A methionine at the very start of the target chain marks this site, which combines a hydrophobic patch, exposed backbone and several charged side chains. The target is an aspartyl/asparaginyl/proline hydroxylase domain-containing protein from Eumetazoa, possibly a single domain of it, and the binder is a helical minibinder of 63 residues.

Target sequence: MGVRTLEQNWKTIRDEALAVLDAKSGLFLPEDENLREIGDWGQFTLWQQGRKVGSSCQSVPKTCALLERFKETTTCKRGQIKFSVMQPGTHVWPHTGPTNCRLRMHLGLVIPRKGCRIRCTNKTREWEEGKVLIFDDSFEHEVWQDADSYRLIFIVDVWHPELSQSQRHSLSPI

Starting design: MTYEELEALAQRFVKKNGSKGDLTKIVKAMTKSEKQELQAIFFDLYSEFKNAYEYMKIVNDLM

Modelled complex:
């Protein structure tokens, strides 16, 4: 599923993302899902609906090369592969994702010591730099950014393990 | 436990069809960080061992 590869290569992934962010290139776009709170919440998408997005991989070529062999994520029509930056003071209200056909992986890249947390149902967790956090986003979840510096994570969606290849093939993109 | 120790534990369970009850007892004694890492290790092993998903669910329920 790519967890070990992500965790072993997290500094390479982080360094490529930071080069994009630091360049002020405009490649991080506002999140379309501004779910209730003011705050800068941006994304840089590499795969969408099982397809590479434009020329994004030219900006992060090592990161994209690491992902190429993991068909569970690169073919996930119901998910994304993207960087996500969240500025202090952001709160994402309780919500559910658009499908129960995926699991969501979060790799911590730049994580403040405290103040950044995610709740999924009744479990609240914090990201850790270089560690993958996995949850089912079809259940209610909520995010707080109460730190004093930005939080950067890498989001990698995968087909839900319980789906057969036939089911994956027949499902429409979201 | 180190990553290597957690991986070795997970490998033994999937290869030997280890008891779900035995895994439950072991996981209940783990730290939050160890549970999170073990969940991720079982998720990776699913590519090769289909029984890994059942163990992953046990870890998830105990988080």
């Amino acid at each position: 599923m790519g967890v070990r590869t992500l965790e072993q290569n997290w500094k390479t992934i982080r360094d490529e993302a930071l080069a994009v962010l630091d360049a002020k290139s405009g490649l991080f776009l506002p999140e379309d899902e501004n779910l209730r709170e003011i705050g800068d919440w941006g994304q840089f998408t590499l795969w969408q609906q099982g397809r590479k997005v434009g020329s994004s991989c030219q900006s992060v070529p090592k990161t994209c090369a690491l992902l190429e062999r993991f068909k569970e994520t690169t073919t996930c029509k119901r998910g994304q592969i993207k960087f996500s930056v969240m500025q202090p003071g952001t709160h994402v209200w309780p919500h559910t994702g658009p499908t129960n056909c995926r699991l969501r992986m979060h790799l911590g890249l730049v994580i403040p010591r405290k103040g950044c947390r995610i709740r999924c149902t009744n479990k609240t967790r914090e990201w850790e730099e270089g560690k993958v956090l996995i949850f089912d986003d079809s259940f209610e979840h909520e995010v707080w950014q109460d730190a004093d510096s930005y939080r950067l994570i890498f989001i990698v969606d995968v087909w839900h393990p319980e789906l057969s290849q036939s089911q994956r093939h027949s499902l429409s993109p979201i | 436990m180190t990553y290597e120790e957690l991986e070795a534990l997970a490998q033994r369970f999937v290869k030997k069809n280890g008891s779900k009850g035995d895994l439950t007892k072991i996981v209940k004694a783990m730290t939050k960080s160890e549970k999170q890492e073990l969940q991720a290790i079982f998720f990776d092993l699913y590519s090769e061992f289909k029984n890994a998903y059942e163990y992953m669910k046990i870890v998830n329920d105990l988080m």

Nothing here rests on measurement: every structure and every effect on binding is predicted. Each variant is made from, and compared with, the best design so far, called the template. Substitutions are always in the binder.

## Variant 1: D44Q and M63D

The binder's D44, in helix 3, hydrogen-bonds to the backbone of target G2, V3 and R4, while its terminal M63 rests against target R125. With D44Q and M63D in place, predicted binding is far weaker than for the template. No reliable pose emerges. Losing a carboxylate suited to backbone amides is a plausible cause, though M63D may contribute.

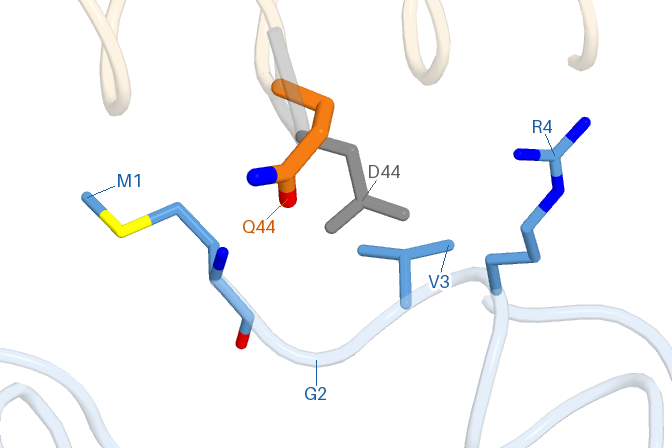
D44Q, laid onto the template's pose, with the old side chain gray, the new one orange and target M1, G2, V3 and R4 blue. The close-ups each come from a single predicted structure, whose polar contacts are dashed; the text goes by what most predictions agree on, which may be fewer bonds.

## Variant 2: F43W

The binder's F43, in helix 3, nestles among target M1, L103, M105, I134, V158 and P161. Should F43W be adopted, the target is expected to be held more weakly. The binder can no longer be placed with confidence, perhaps because the indole is too bulky for this hydrophobic pocket.

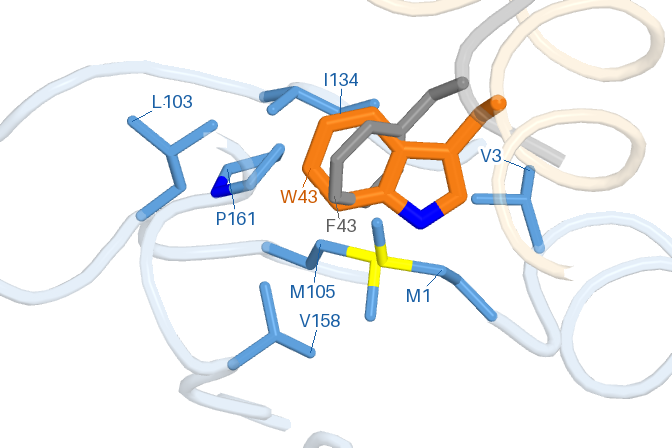
F43W among target M1, V3, L103, M105, I134, V158 and P161.

## Variant 3: D44L and Y53I

D44 grips the backbone at the target's N-terminus. The binder's Y53, in helix 4, hydrogen-bonds to target H160 and lies against H160, P161 and E162. Should D44L and Y53I be made, modelled recognition of the target deteriorates sharply. The pose becomes uncertain. Neither new side chain can hydrogen-bond, which probably undermines both polar anchors.

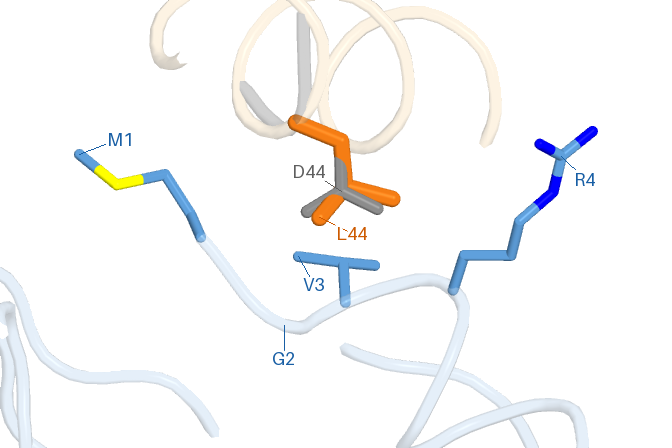
D44L, laid onto the template's pose, beside target M1, G2, V3 and R4.

## Variant 4: A40G

The binder's A40, in helix 3, only grazes target V3 and I134. A40G yields a much tighter predicted binder and becomes the template. G40 grazes the same residues, so its contacts do not explain the gain. Glycine usually costs helix stability, but removing the methyl group may let this helix settle closer to the target.

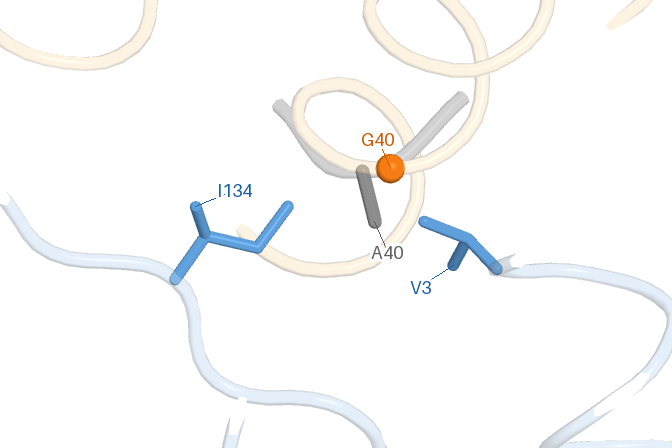
A40G beside target V3 and I134.

## Variant 5: Q39A and F43M

In binder helix 3, Q39 leans on target I134 and hydrogen-bonds to its backbone, while F43 fills the pocket, now reaching target V3 too. With Q39A and F43M in place, computed binding is about the same as for the template, which is kept. A39 scarcely reaches I134, and M43 misses target M105 and V158. New contacts may compensate, including a bond from binder N60 to the I134 backbone.

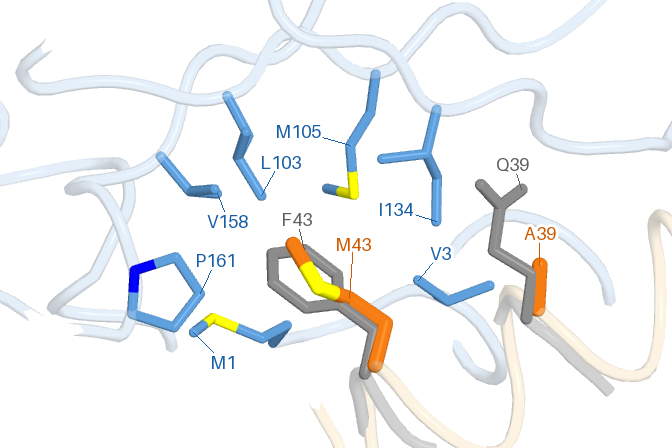
F43M and Q39A with target M1, V3, L103, M105, I134, V158 and P161.

## Variant 6: F43M and D61E

F43 occupies the pocket, and D61, in binder helix 4, bonds through its backbone to target K123. Should F43M and D61E be adopted, the target is predicted to be held about equally tightly, so the template stands. M43 still meets target M1, V3, L103 and I134. E61 keeps the K123 bond, presumably because it involves no binder side chain.

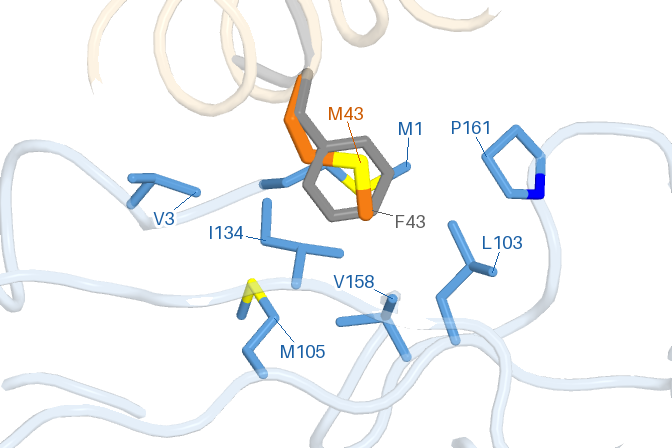
F43M among target residues including M1, V3, L103 and I134.

## Variant 7: F43E

The ring of binder F43 touches only nonpolar target residues, among them L103, M105 and I134. Should F43E be made, predicted recognition deteriorates severely. No dependable pose remains. The likely reason is the cost of burying a charge with nothing to pair it.

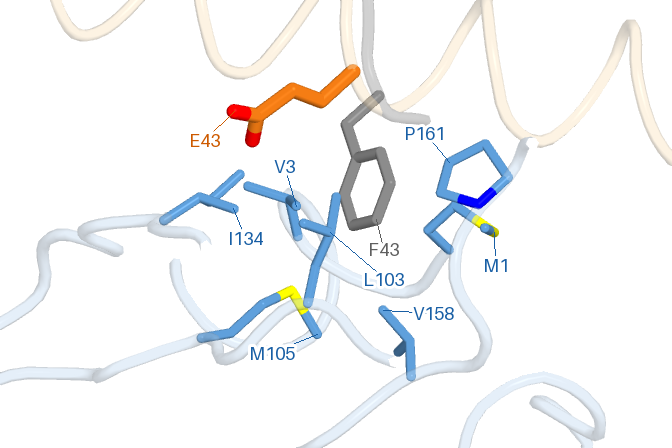
F43E, laid onto the template's pose, among target residues including L103, M105 and I134.

## Variant 8: F43M and E48D

F43 sits in the pocket, whereas E48, further along binder helix 3, has no lasting target contact. Together, F43M and E48D yield a far looser binder in the prediction. The pose shifts, and binder Q36, Q39 and S47 lose their bonds to the target backbone. Since F43M is tolerated in other pairings, suspicion falls on D48. It makes no lasting contact either, but aspartate favors helices less than glutamate does.

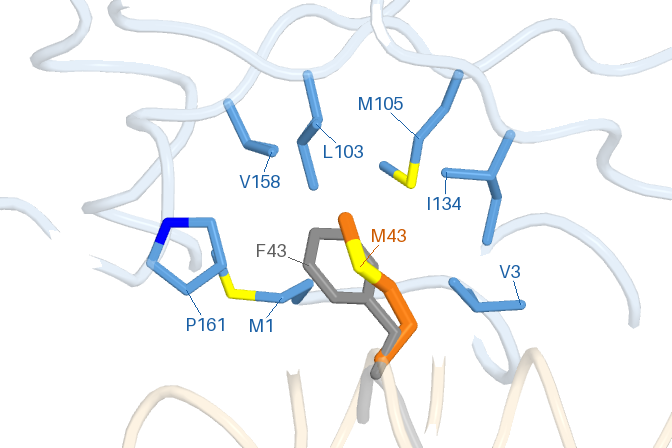
F43M with target M1, V3, L103, M105, I134, V158 and P161.

## Variant 9: D44L and Y46L

D44 bonds to the target backbone from M1 to R4. Nearby, binder Y46 covers target M1 and P161 and bonds to the P161 backbone. With D44L and Y46L in place, modelled binding is much weaker than for the template. The complex has no trustworthy pose. Loss of D44 is the likelier cause, as in variants 1 and 3, but none of these isolates it.

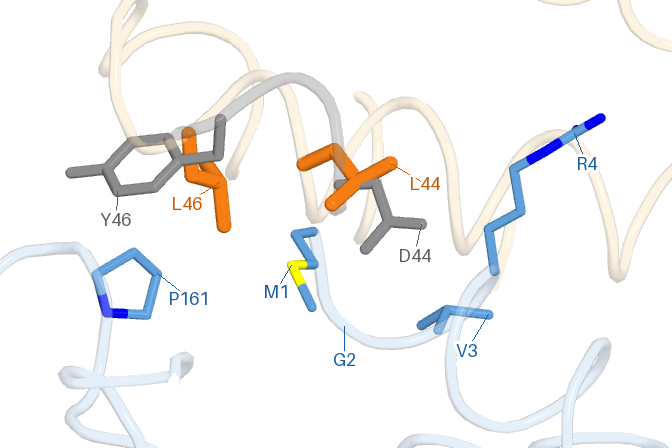
D44L and Y46L beside target M1, G2, V3, R4 and P161.

## Variant 10: M56F and M63L

M56, in binder helix 4, contacts target I134, and M63 lies against target R125. Should M56F and M63L be adopted, the target is expected to be held more tightly, and both enter the template. F56 reaches target L103 as well as I134, L63 just brushes target K123 and R125, and binder Q39 loses its hold on I134. Broader coverage of the hydrophobic patch may explain the gain, though the credit cannot be divided.

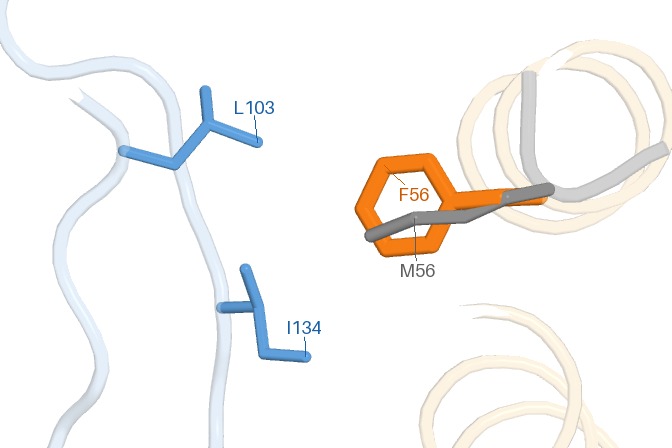
M56F beside target L103 and I134.

## Variant 11: Q39E

The binder's Q39 now only skims target R125 and I134. Should Q39E be made, computed recognition deteriorates. E39 forms a salt bridge with R125, but binder Q36 and S47 lose bonds to the target backbone, and F56 leaves target L103. The new ion pair apparently does not repay the rearrangement.

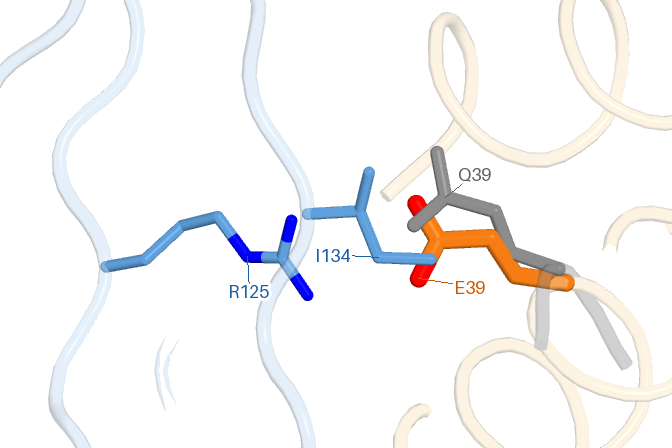
Q39E beside target R125 and I134.

## Variant 12: E54Y and L63K

E54, in binder helix 4, sits near the like charge of target E162, and L63 lightly touches target K123 and R125. Applying E54Y and L63K yields a much looser predicted binder. Neither new residue keeps a steady contact, the pose moves, and binder E37 loses its salt bridge to target K131. Repulsion of K63 by K123 and R125 could be responsible, although Y54 cannot be excluded.

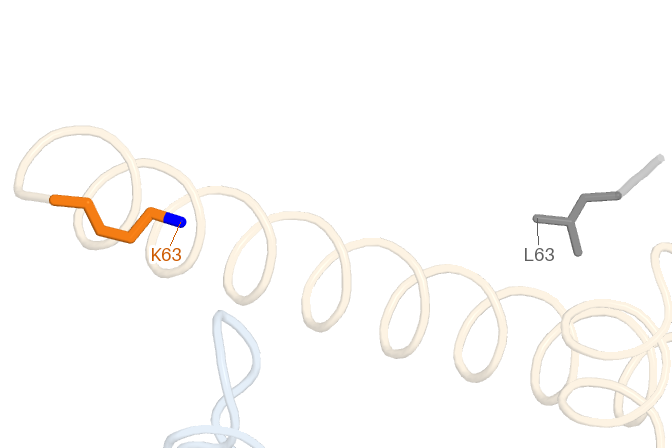
L63K, with the template laid onto the new pose and no target residue near enough to draw.

## Variant 13: E4N and E37L

E4, in binder helix 1, grazes target R4. E37, in helix 3, pairs with target K131 but also lies near the negative target E7. With E4N and E37L in place, predicted binding roughly matches the template, which is retained. N4 has no steady partner and L37 only skims E7. Losing an attraction and a repulsion together may roughly cancel out.

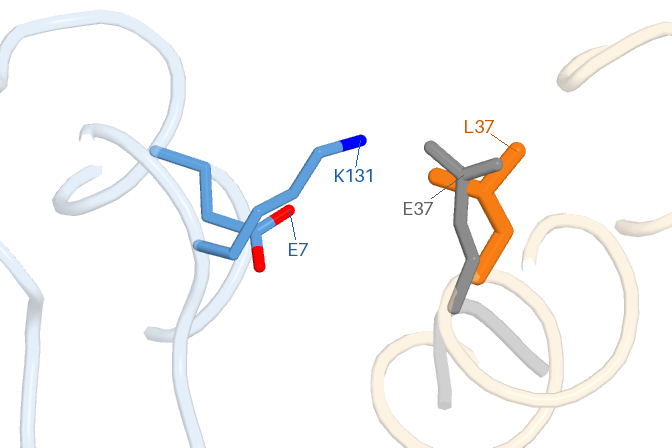
E37L beside target E7 and K131.

## Variant 14: Y53I and N60A

In binder helix 4, Y53 spans target H160 to E162, and the backbone of N60 bonds to target K123. Should Y53I and N60A be adopted, the target is predicted to be held far more weakly. No convincing pose is found. Isoleucine offers neither tyrosine's flat ring nor its hydroxyl, a likely cause, though Y53I again comes with a second substitution.

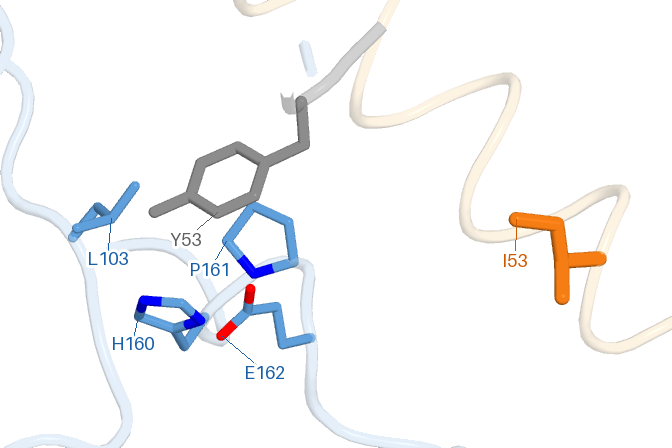
Y53I, laid onto the template's pose, near target L103, H160, P161 and E162.

## Variant 15: Q39R

The binder's Q39 makes only glancing contact with target R125 and I134. Should Q39R be made, modelled recognition deteriorates greatly. R39 lies on I134 and bonds to the backbone of target V132, while binder Q36 loses its own V132 bond and E37 its bridge to target K131. As with Q39E, a charge here seems to disturb neighboring contacts.

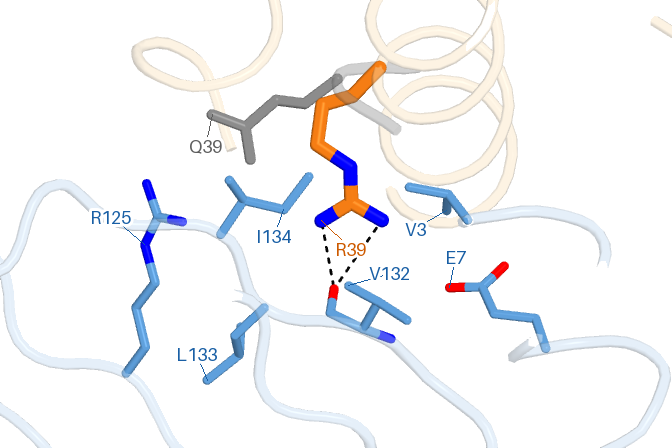
Q39R among target V3, E7, R125, V132, L133 and I134.

## Variant 16: K57I and L63Q

K57, in binder helix 4, forms a salt bridge with target E162, and L63 brushes target K123 and R125. K57I and L63Q yield a far looser binder in the computation. Its placement becomes unreliable. Removing the lysine may leave the repulsion between binder E54 and target E162 unbalanced, but L63Q could also matter.

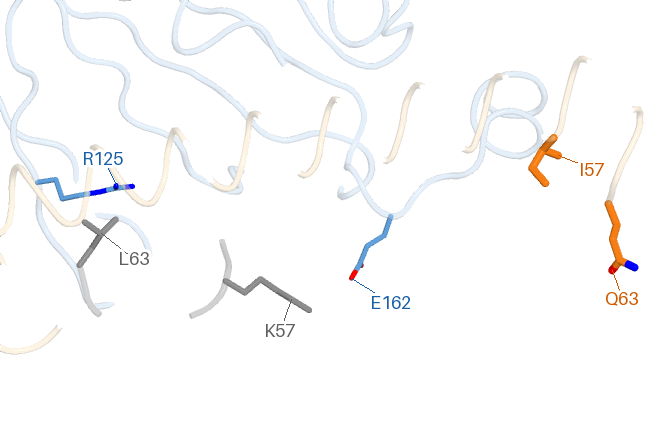
L63Q and K57I, laid onto the template's pose, with target R125 and E162.

## Variant 17: F43M

The binder's F43 still contacts the whole pocket. With F43M alone in place, predicted binding is about the same as for the template, which stays. M43 gives up target M105 and V158 but keeps the rest, suggesting that a flexible hydrophobic side chain of similar size can stand in for the ring.

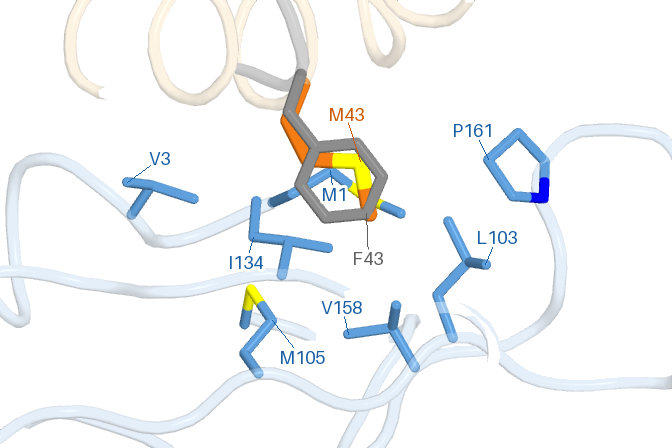
F43M among target residues including M105, I134 and V158.

## Variant 18: E37D and Y46I

The binder's E37 bridges to target K131 near target E7, and Y46 covers target M1 and P161 while bonding to the P161 backbone. Should E37D and Y46I be adopted, the target is expected to be held more tightly, and both are carried forward. D37 keeps both charge interactions, and I46 keeps the packing without the hydrogen bond. Binder K32 and Q36 now engage target E128, and binder N60 bonds to the backbone of target I134. These gains may outweigh contacts lost elsewhere, but neither substitution is tested alone.

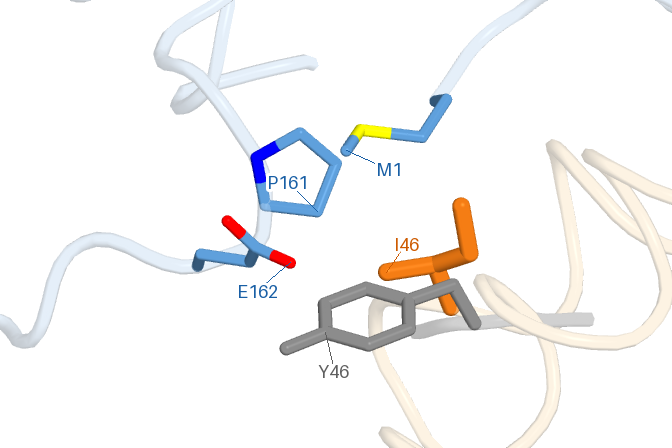
Y46I beside target M1, P161 and E162.

## The resulting design and its interface

The best design overall carries E37D, A40G, Y46I, M56F and M63L. It is predicted to bind far better than the start, with a confidently modelled interface.

Final design: MTYEELEALAQRFVKKNGSKGDLTKIVKAMTKSEKQDLQGIFFDLISEFKNAYEYFKIVNDLL

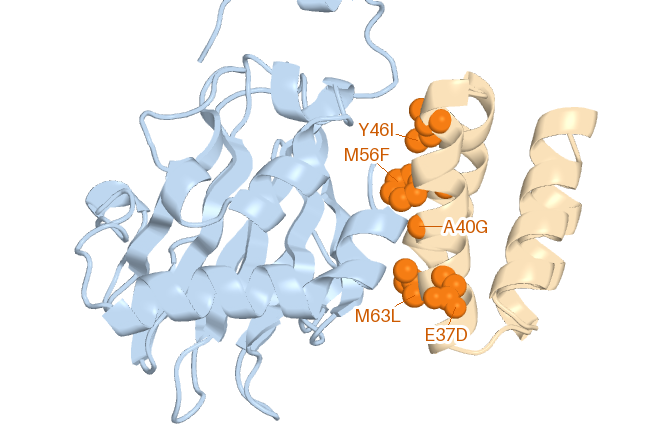
The final complex, with the target pale blue, the binder pale orange and side chains that differ from the start as orange spheres.

The predictions favor a binder centered on the target's hydrophobic patch around L103 and I134. Binder position 43 needs a nonpolar side chain of suitable size, phenylalanine or methionine, and glycine at 40 gives the only gain traced to a single substitution. Aspartate at 44, facing the target's N-terminal backbone, and tyrosine at 53, against target H160, appear to be the polar anchors, although that evidence comes from paired substitutions.

Also as pairs, the predictions favor phenylalanine at 56 with leucine at 63, and aspartate at 37 with isoleucine at 46. Binder E48 and K57 are prudent to keep, even though neither shows a steady target contact in the final complex. The predictions argue against tryptophan or glutamate at 43, against a charge of either sign at 39 and, less certainly, against polar or charged residues at 63.